Mutating an antibody Fv against a bacterial plasmid stabilisation system protein

The starting design is an antibody Fv whose heavy and light chains both rest on the target, a bacterial plasmid stabilisation system protein.

Target sequence: MYQIRILDEATNELSRLDKTVAKQIAKRITWLAENFDNIRPEPLSANLAGFYKLRVGDYRVVYEVFDTERCLIIHKIGHRREVYR

Starting design: VH: QVQLVQSGAEVKKPGSSVKVSCKASGYTFTSYELSWVRQAPGQGLEWMGRIIPIIGVANYAQKFQGRVTITADKSTSTAYMELSSLRSEDTAVYYCARVLGARESTFALGYWGQGTTVTVSS VL: QSVLTQPPSASGTPGQRVTISCSGSSSNSVIFPLNWYQQLPGTAPKLLIYDYSNRPRGVPDRFSGSKSGTSASLAISGLQSEDEADYYCAASDFSLLSLVFGGGIKLTVL

Computed backbone of the complex, before any changes:
Amino acid sequence: MYQIRILDEATNELSRLDKTVAKQIAKRITWLAENFDNIRPEPLSANLAGFYKLRVGDYRVVYEVFDTERCLIIHKIGHRREVYR
Amino acid sequence: QVQLVQSGAEVKKPGSSVKVSCKASGYTFTSYELSWVRQAPGQGLEWMGRIIPIIGVANYAQKFQGRVTITADKSTSTAYMELSSLRSEDTAVYYCARVLGARESTFALGYWGQGTTVTVSS
Amino acid sequence: QSVLTQPPSASGTPGQRVTISCSGSSSNSVIFPLNWYQQLPGTAPKLLIYDYSNRPRGVPDRFSGSKSGTSASLAISGLQSEDEADYYCAASDFSLLSLVFGGGIKLTVL
């Protein structure tokens, strides 16, 4: 139901991952968009408005939510040790 | 008491660069995005870009793409805006501003720095 | 390339209600959410209204906002001389993931 937009940095990050891992992450992002109305998303940080994280094994997908547009913006994809620098 | 304290006024020659700082206090720096907004004399407000400090991602207004770089130093709770290839039209007051933090409101700029005057004179 | 259009000026008398407007460029859904800022002479802007109608803590309730289609209005009731300022609407341009300001409106209190 929600549309997905993957920003350039996240696209580059995804393309650098092992093909199997990238496929798992892409599948999980699709699931997120289809089910977003029925989940309680995990905030990226306390009071950071509209930013959330999706856990995929040892990887994290950082995304922003625009409820009016029904769009999820994927900002960053990376290993949990690296995604926050 | 959220505070955003900016660096002092600058006078620059055309073709040079300027880097304005914005030191944040009174809140957890990595929990809120920061924007940069400028205002030329007698003109309106113009959004330049934003940074999400916890992940270091910045987004820029199309007009400034390629000339502006926005960064954040988490260890000093300080954001920076660097504008290159300066022209006389870049003469303005430059503000940093933090989002309010309300879940329903993206880009609502609730807290503002005092502004930094940058003058580009030929 | 979203544009927020505001009339260049408005005026009112003390104690009256004034309404100022802001409209989007065309039938677009890229202008959300809409906020209002007040800028007193020589000062930084101040957030008055966010997401069309919400007041941040400390903003008097005589400031109110509303939405109609791609247009928004800021109403100021009980107009005071210190309300003389520039007022900006601002919204997200979703297609560019950016913030857009209107051109601003100078409110004069007569």

Numbering runs sequentially along each chain. All structures and binding outcomes here are computed, and none has been checked by experiment.

In heavy CDR-H2, Ile52, Ile54 and Ile55 lie against target Phe51, Leu44 and Val62 respectively, and Arg50 forms a salt bridge with target Glu64. Heavy CDR-H1 meets the target loop around Asn47, while light CDR-L3 covers target Phe66 and Ile73. Each step mutates the incumbent, the best design so far, and is compared with it.

1. Does mutating heavy arginine 103 to leucine give a variant that outperforms the incumbent at binding? Result: No, it is predicted to underperform. This CDR-H3 arginine only grazes target Ala49, and the leucine cannot be placed with confidence. So slight a contact does not explain the loss. The starting design remains the incumbent.

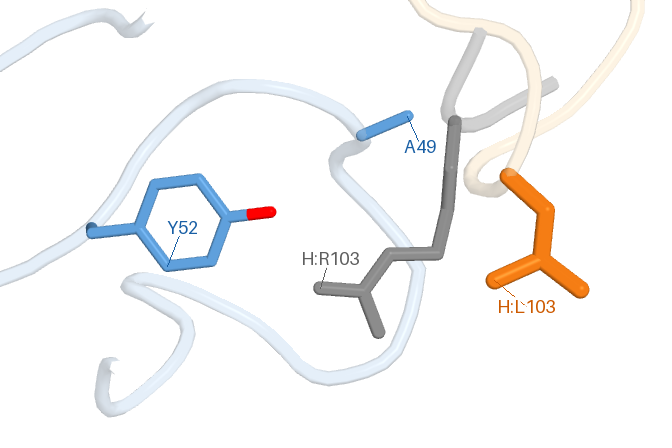
Heavy arginine 103 to leucine, with the old side chain in gray, the new one in orange, and target Ala49 and Tyr52 in blue. Each close-up shows one of several predicted models, with close polar atoms joined by dashes; the description keeps to bonds found in a majority of the models.

2. Does light serine 92 to leucine tend to improve or spoil binding? Result: It greatly improves predicted binding. The serine, in CDR-L3, has no steady partner, whereas leucine just reaches target Phe66. Elsewhere, heavy Ile54 gains contact with target Tyr84, heavy Val57 with target Lys76, and light Leu97 with target Arg5. A larger hydrophobic side chain here may help the whole Fv settle. This variant becomes the incumbent.

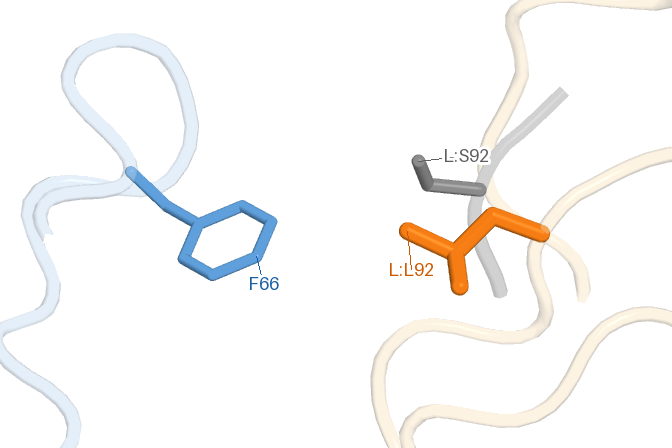
Light serine 92 to leucine, shown with target Phe66.

3. Is heavy phenylalanine 107 to tyrosine tolerated without loss of affinity? Result: Yes, with predicted affinity about unchanged. This CDR-H3 ring trades packing against target Phe66 for a hydrogen bond to target Glu64. Heavy Ala102 picks up target Asn47, but heavy Ile55 loses its backbone hydrogen bond to target Lys76. The changes seem to cancel, and phenylalanine stays.

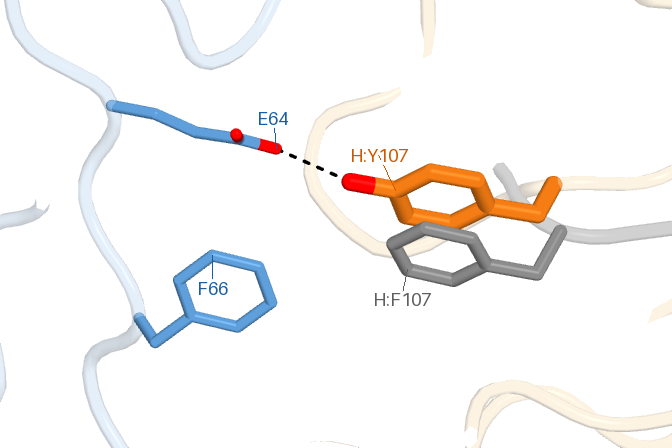
Heavy phenylalanine 107 to tyrosine, shown with target Glu64 and Phe66.

4. Does the heavy serine 31 to isoleucine variant outperform the incumbent? Result: No, it is predicted to bind far less well. The serine, in CDR-H1, sits against target Asn47, while no reliable placement emerges for isoleucine. A bulky, branched group may fit poorly beside this polar loop residue, though the contacts cannot confirm that. Serine is kept.

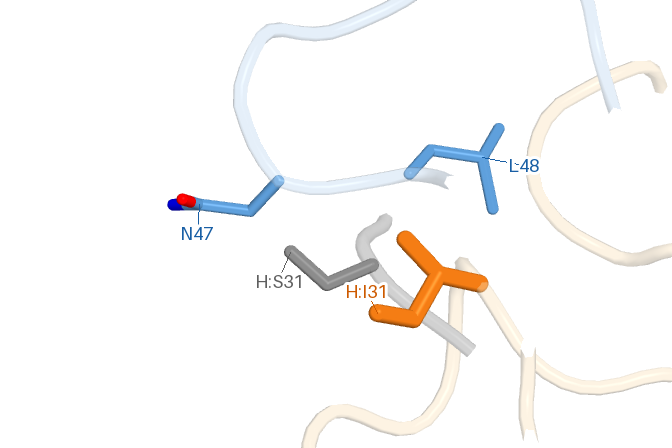
Heavy serine 31 to isoleucine, shown with target Asn47 and Leu48.

5. Does heavy threonine 106 to arginine improve binding or spoil it? Result: It improves modelled binding by a wide margin. Threonine makes no lasting contact from CDR-H3. Arginine hydrogen-bonds to the backbone of target Ala49 and Val65, leans on that alanine, and forms a salt bridge with target Glu64. Its length and charged, hydrogen-donating tip probably outweigh the lost contact between heavy Ile54 and target Tyr84. The mutation is carried forward.

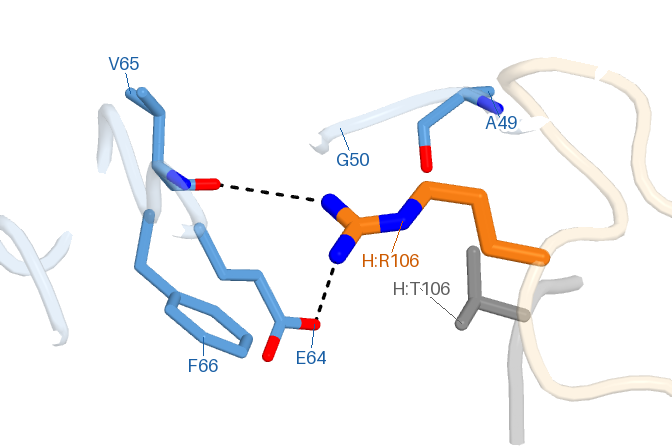
Heavy threonine 106 to arginine, shown with target Ala49, Gly50, Glu64, Val65 and Phe66.

6. Is heavy arginine 106 to glutamine tolerated without loss of affinity? Result: No, predicted affinity falls. Glutamine merely brushes target Glu64, giving up the salt bridge and the bonds to the target backbone. Heavy Ile54 regains target Tyr84 and light Phe32 meets target Thr68, but these apparently cannot make up for a shorter, neutral side chain. Arginine stays.

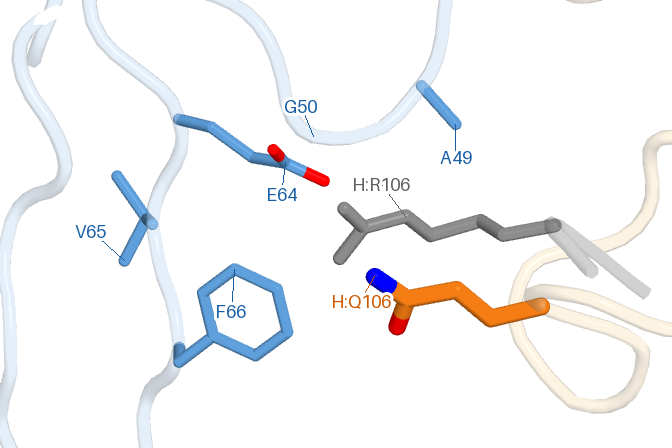
Heavy arginine 106 to glutamine, shown with target Ala49, Gly50, Glu64, Val65 and Phe66.

7. Does the heavy isoleucine 52 to phenylalanine variant bind better than the incumbent? Result: No, it is computed to bind worse. The ring keeps isoleucine's contact with target Phe51 and adds target His75. Heavy Glu33 no longer lies close to target Glu64, and heavy Arg106 loses its bond to target Ala49. The extra bulk may shift neighbouring loops unfavorably. Isoleucine is retained.

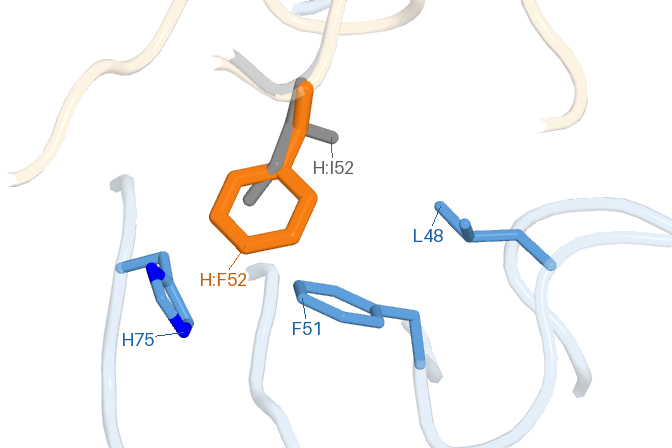
Heavy isoleucine 52 to phenylalanine, shown with target Leu48, Phe51 and His75.

8. Do heavy arginine 50 to lysine and heavy asparagine 59 to phenylalanine together improve or spoil binding? Result: They are predicted to spoil it. Lysine fails to keep the salt bridge to target Glu64, while phenylalanine presses on target Leu7 and His75, which asparagine only skims. Light Phe94 loses its bond to target Arg5, and light Leu97 leaves target Ile73. The missing salt bridge is a plausible cause, but neither mutation is tested alone. Both are dropped.

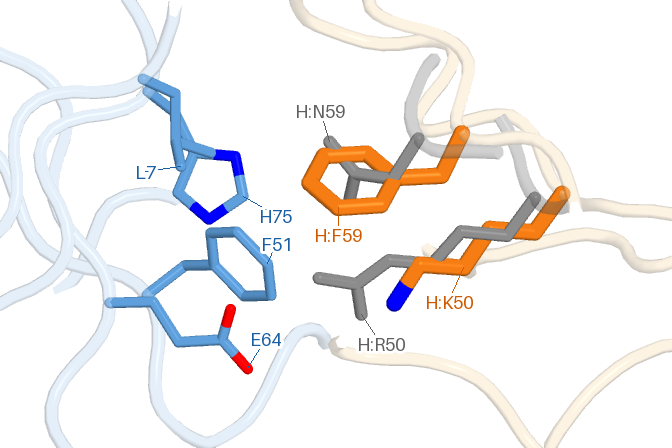
Heavy arginine 50 to lysine and asparagine 59 to phenylalanine, shown with target Leu7, Phe51, Glu64 and His75.

9. Are heavy isoleucine 52 to valine and light phenylalanine 94 to valine tolerated together? Result: Yes, expected affinity is much the same. Heavy Val52 keeps target Phe51 and adds target Leu48. Light Val94 loses target Cys71 but still meets target Phe66 and Glu69, and its backbone still bonds to target Arg5. Smaller hydrophobic residues seem adequate, at least as a pair. The incumbent stands.

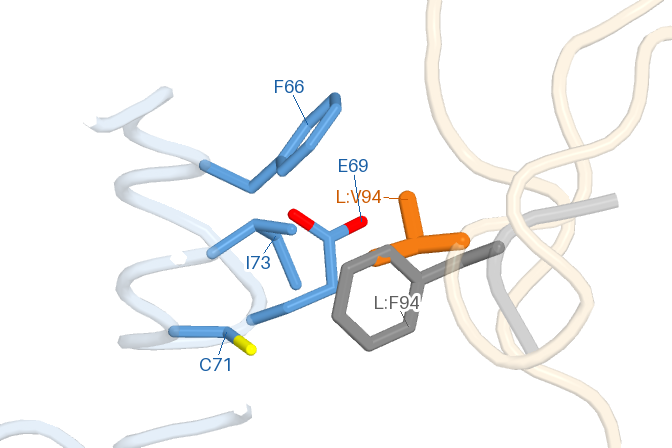
Light phenylalanine 94 to valine, shown with target Phe66, Glu69, Cys71 and Ile73.

10. Does a variant with heavy glutamate 33 to valine and light phenylalanine 94 to leucine outperform the incumbent? Result: Yes, it outperforms in predicted binding. Heavy Glu33 holds a negative charge near target Glu64, whereas valine is neutral and rests on target Phe51. Light Leu94 keeps phenylalanine's contacts except target Cys71. Heavy Ile52 gains target His75, heavy Ile54 regains target Tyr84, and heavy Arg106 swaps its bond to target Ala49 for contact with target Gly50. Relief of charge repulsion may contribute, though the two mutations cannot be separated. Both enter the incumbent.

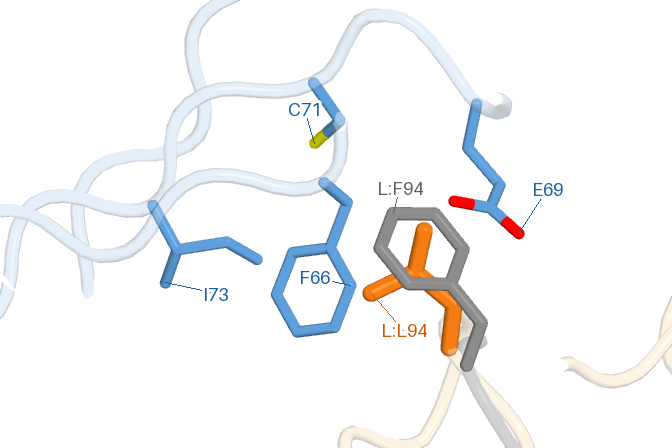
Light phenylalanine 94 to leucine, shown with target Phe66, Glu69, Cys71 and Ile73.

11. Does heavy valine 57 to arginine tend to help or harm binding? Result: In the predictions it seems to do neither. Both residues lie against target Lys76 from CDR-H2. Arginine adds packing with target Glu9, a salt bridge to target Glu13 and a bond to the backbone of target His75. It also brings positive charge near target Lys76, which may offset those gains. Valine stays.

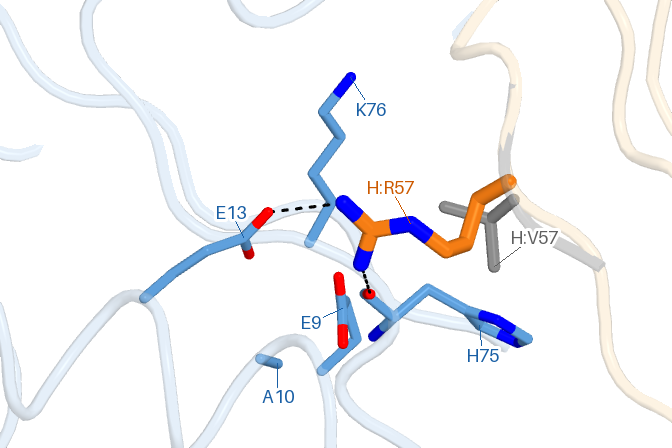
Heavy valine 57 to arginine, shown with target Glu9, Ala10, Glu13, His75 and Lys76.

12. Is heavy isoleucine 55 to threonine tolerated without loss of affinity? Result: No, computed affinity drops sharply. Isoleucine nestles against target Val62 and Lys76, and its backbone hydrogen-bonds to that lysine. Threonine loses all of this and touches target Leu44 instead. The smaller, more polar residue probably fails to anchor CDR-H2 on this hydrophobic patch. Isoleucine is kept.

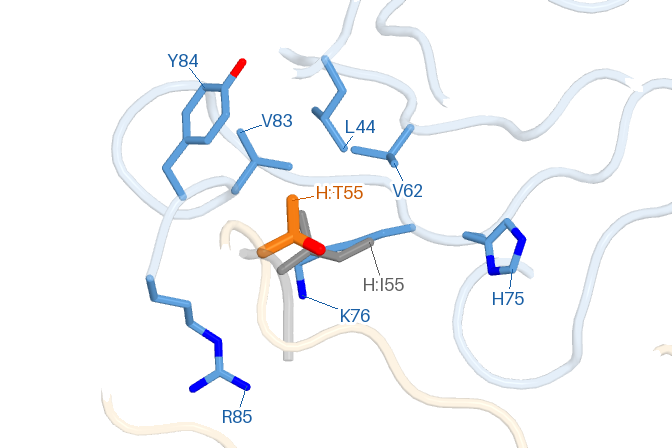
Heavy isoleucine 55 to threonine, shown with target residues including Leu44, Val62 and Lys76.

13. Does the light leucine 92 to phenylalanine variant outperform the incumbent? Result: No, they are predicted to perform alike. Either side chain sits against target Phe66, suggesting that both supply enough hydrophobic surface. Light Leu94 gains target Cys71 and Ile73, while losses include the bond from light Ser95 to target Arg5 and the contact of light Leu97 with target Phe66. Leucine remains.

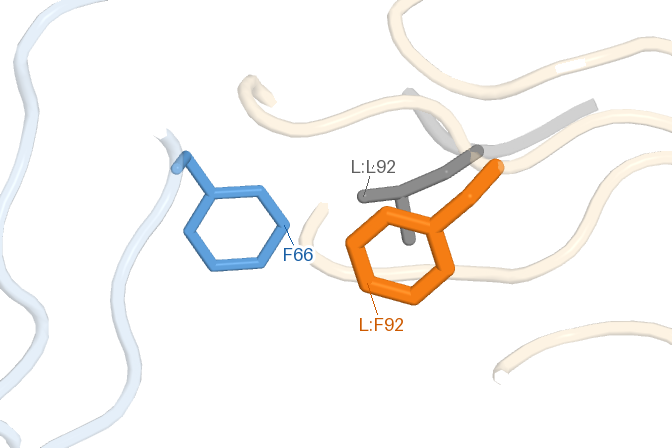
Light leucine 92 to phenylalanine, shown with target Phe66.

14. Does heavy tyrosine 32 to arginine improve or spoil binding? Result: It seems to do neither to modelled binding. This CDR-H1 tyrosine has only glancing contact with target Leu48. Arginine hydrogen-bonds to the backbone of target Asn47, while heavy Arg106 loses touch with target Gly50. The new bond may do little more than replace one to water. The incumbent is unchanged.

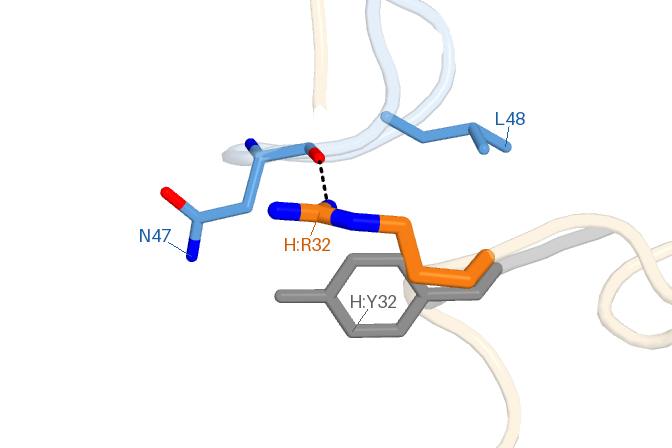
Heavy tyrosine 32 to arginine, shown with target Asn47 and Leu48.

15. Is heavy tyrosine 32 to valine tolerated without loss of affinity? Result: Yes, predicted affinity holds about level. Valine, like tyrosine, scarcely reaches target Leu48. With aromatic, charged and small aliphatic residues faring alike, this side chain appears to contribute little. Tyrosine stays.

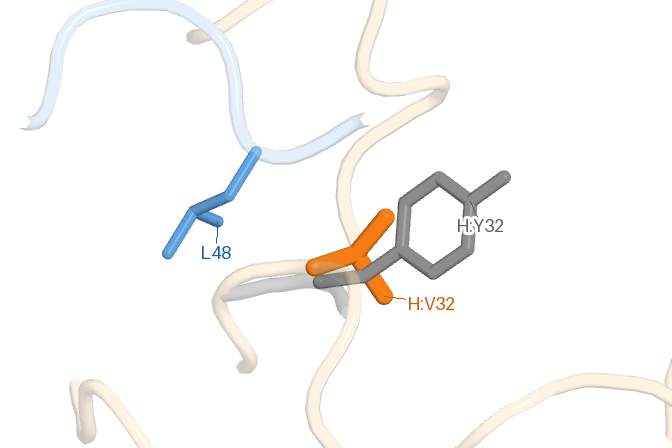
Heavy tyrosine 32 to valine, shown with target Leu48.

16. Does the heavy arginine 106 to tryptophan variant outperform the incumbent at binding? Result: No, it is expected to underperform. In the incumbent, arginine lies along target Ala49 and Gly50 and bonds to the backbone of target Val65. Tryptophan covers target Gly50, Val65 and Phe66 without that bond, and light Leu97 loses target Ile73. Bulk seems a poor substitute for arginine's flexible, polar reach. Arginine is retained.

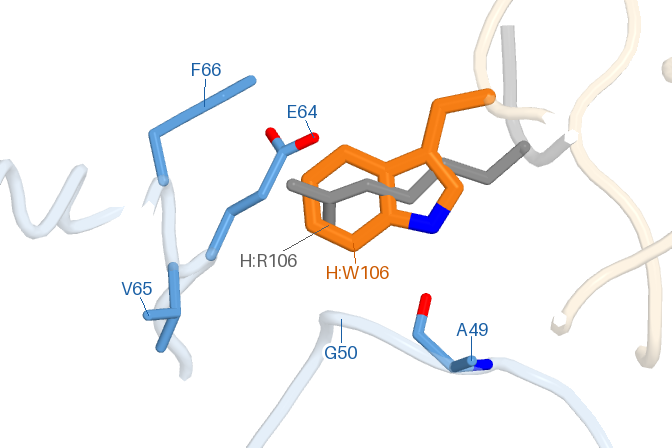
Heavy arginine 106 to tryptophan, shown with target Ala49, Gly50, Glu64, Val65 and Phe66.

The best design of the series is the variant from step 10. It combines light serine 92 to leucine, heavy threonine 106 to arginine, heavy glutamate 33 to valine and light phenylalanine 94 to leucine. It is predicted to bind far better than the start, and its interface is modelled with confidence.

Final design: VH: QVQLVQSGAEVKKPGSSVKVSCKASGYTFTSYVLSWVRQAPGQGLEWMGRIIPIIGVANYAQKFQGRVTITADKSTSTAYMELSSLRSEDTAVYYCARVLGARESRFALGYWGQGTTVTVSS VL: QSVLTQPPSASGTPGQRVTISCSGSSSNSVIFPLNWYQQLPGTAPKLLIYDYSNRPRGVPDRFSGSKSGTSASLAISGLQSEDEADYYCAALDLSLLSLVFGGGIKLTVL

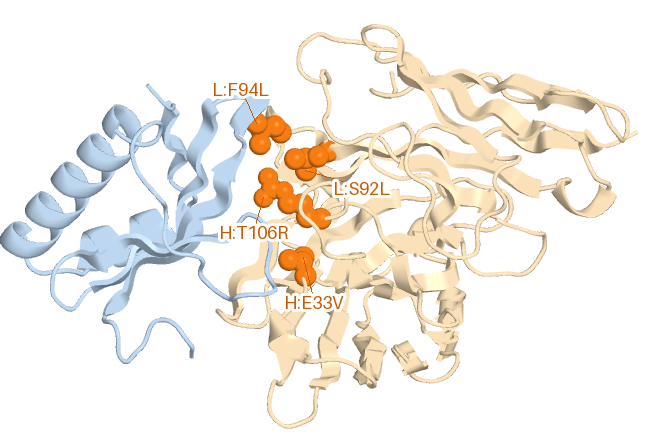
The whole final complex, with the target in pale blue, the binder in pale orange, and side chains that differ from the start as orange spheres.

Against this target, the predictions favor hydrophobic cover on two patches. On one, heavy Val33, Ile52, Ile54 and Ile55 meet target Phe51, Leu44, Val62 and Tyr84, with heavy Ile55 especially sensitive. On the other, light Leu92, Leu94 and Leu97 join heavy Phe107 around target Phe66. Leucine and phenylalanine serve about equally at light 92.

They also favor arginine at three heavy positions: 106, reaching the target backbone at Val65; 103, which pairs with target Asp67 in the final design; and, less certainly, 50, which pairs with target Glu64. Heavy 32 accepts varied side chains, and heavy 57 takes valine or arginine.

The predictions argue against isoleucine in place of the small serine at heavy 31, phenylalanine at heavy 52, threonine at heavy 55, leucine at heavy 103, and shorter or aromatic residues at heavy 106. A negative charge at heavy 33, beside target Glu64, is probably also best avoided.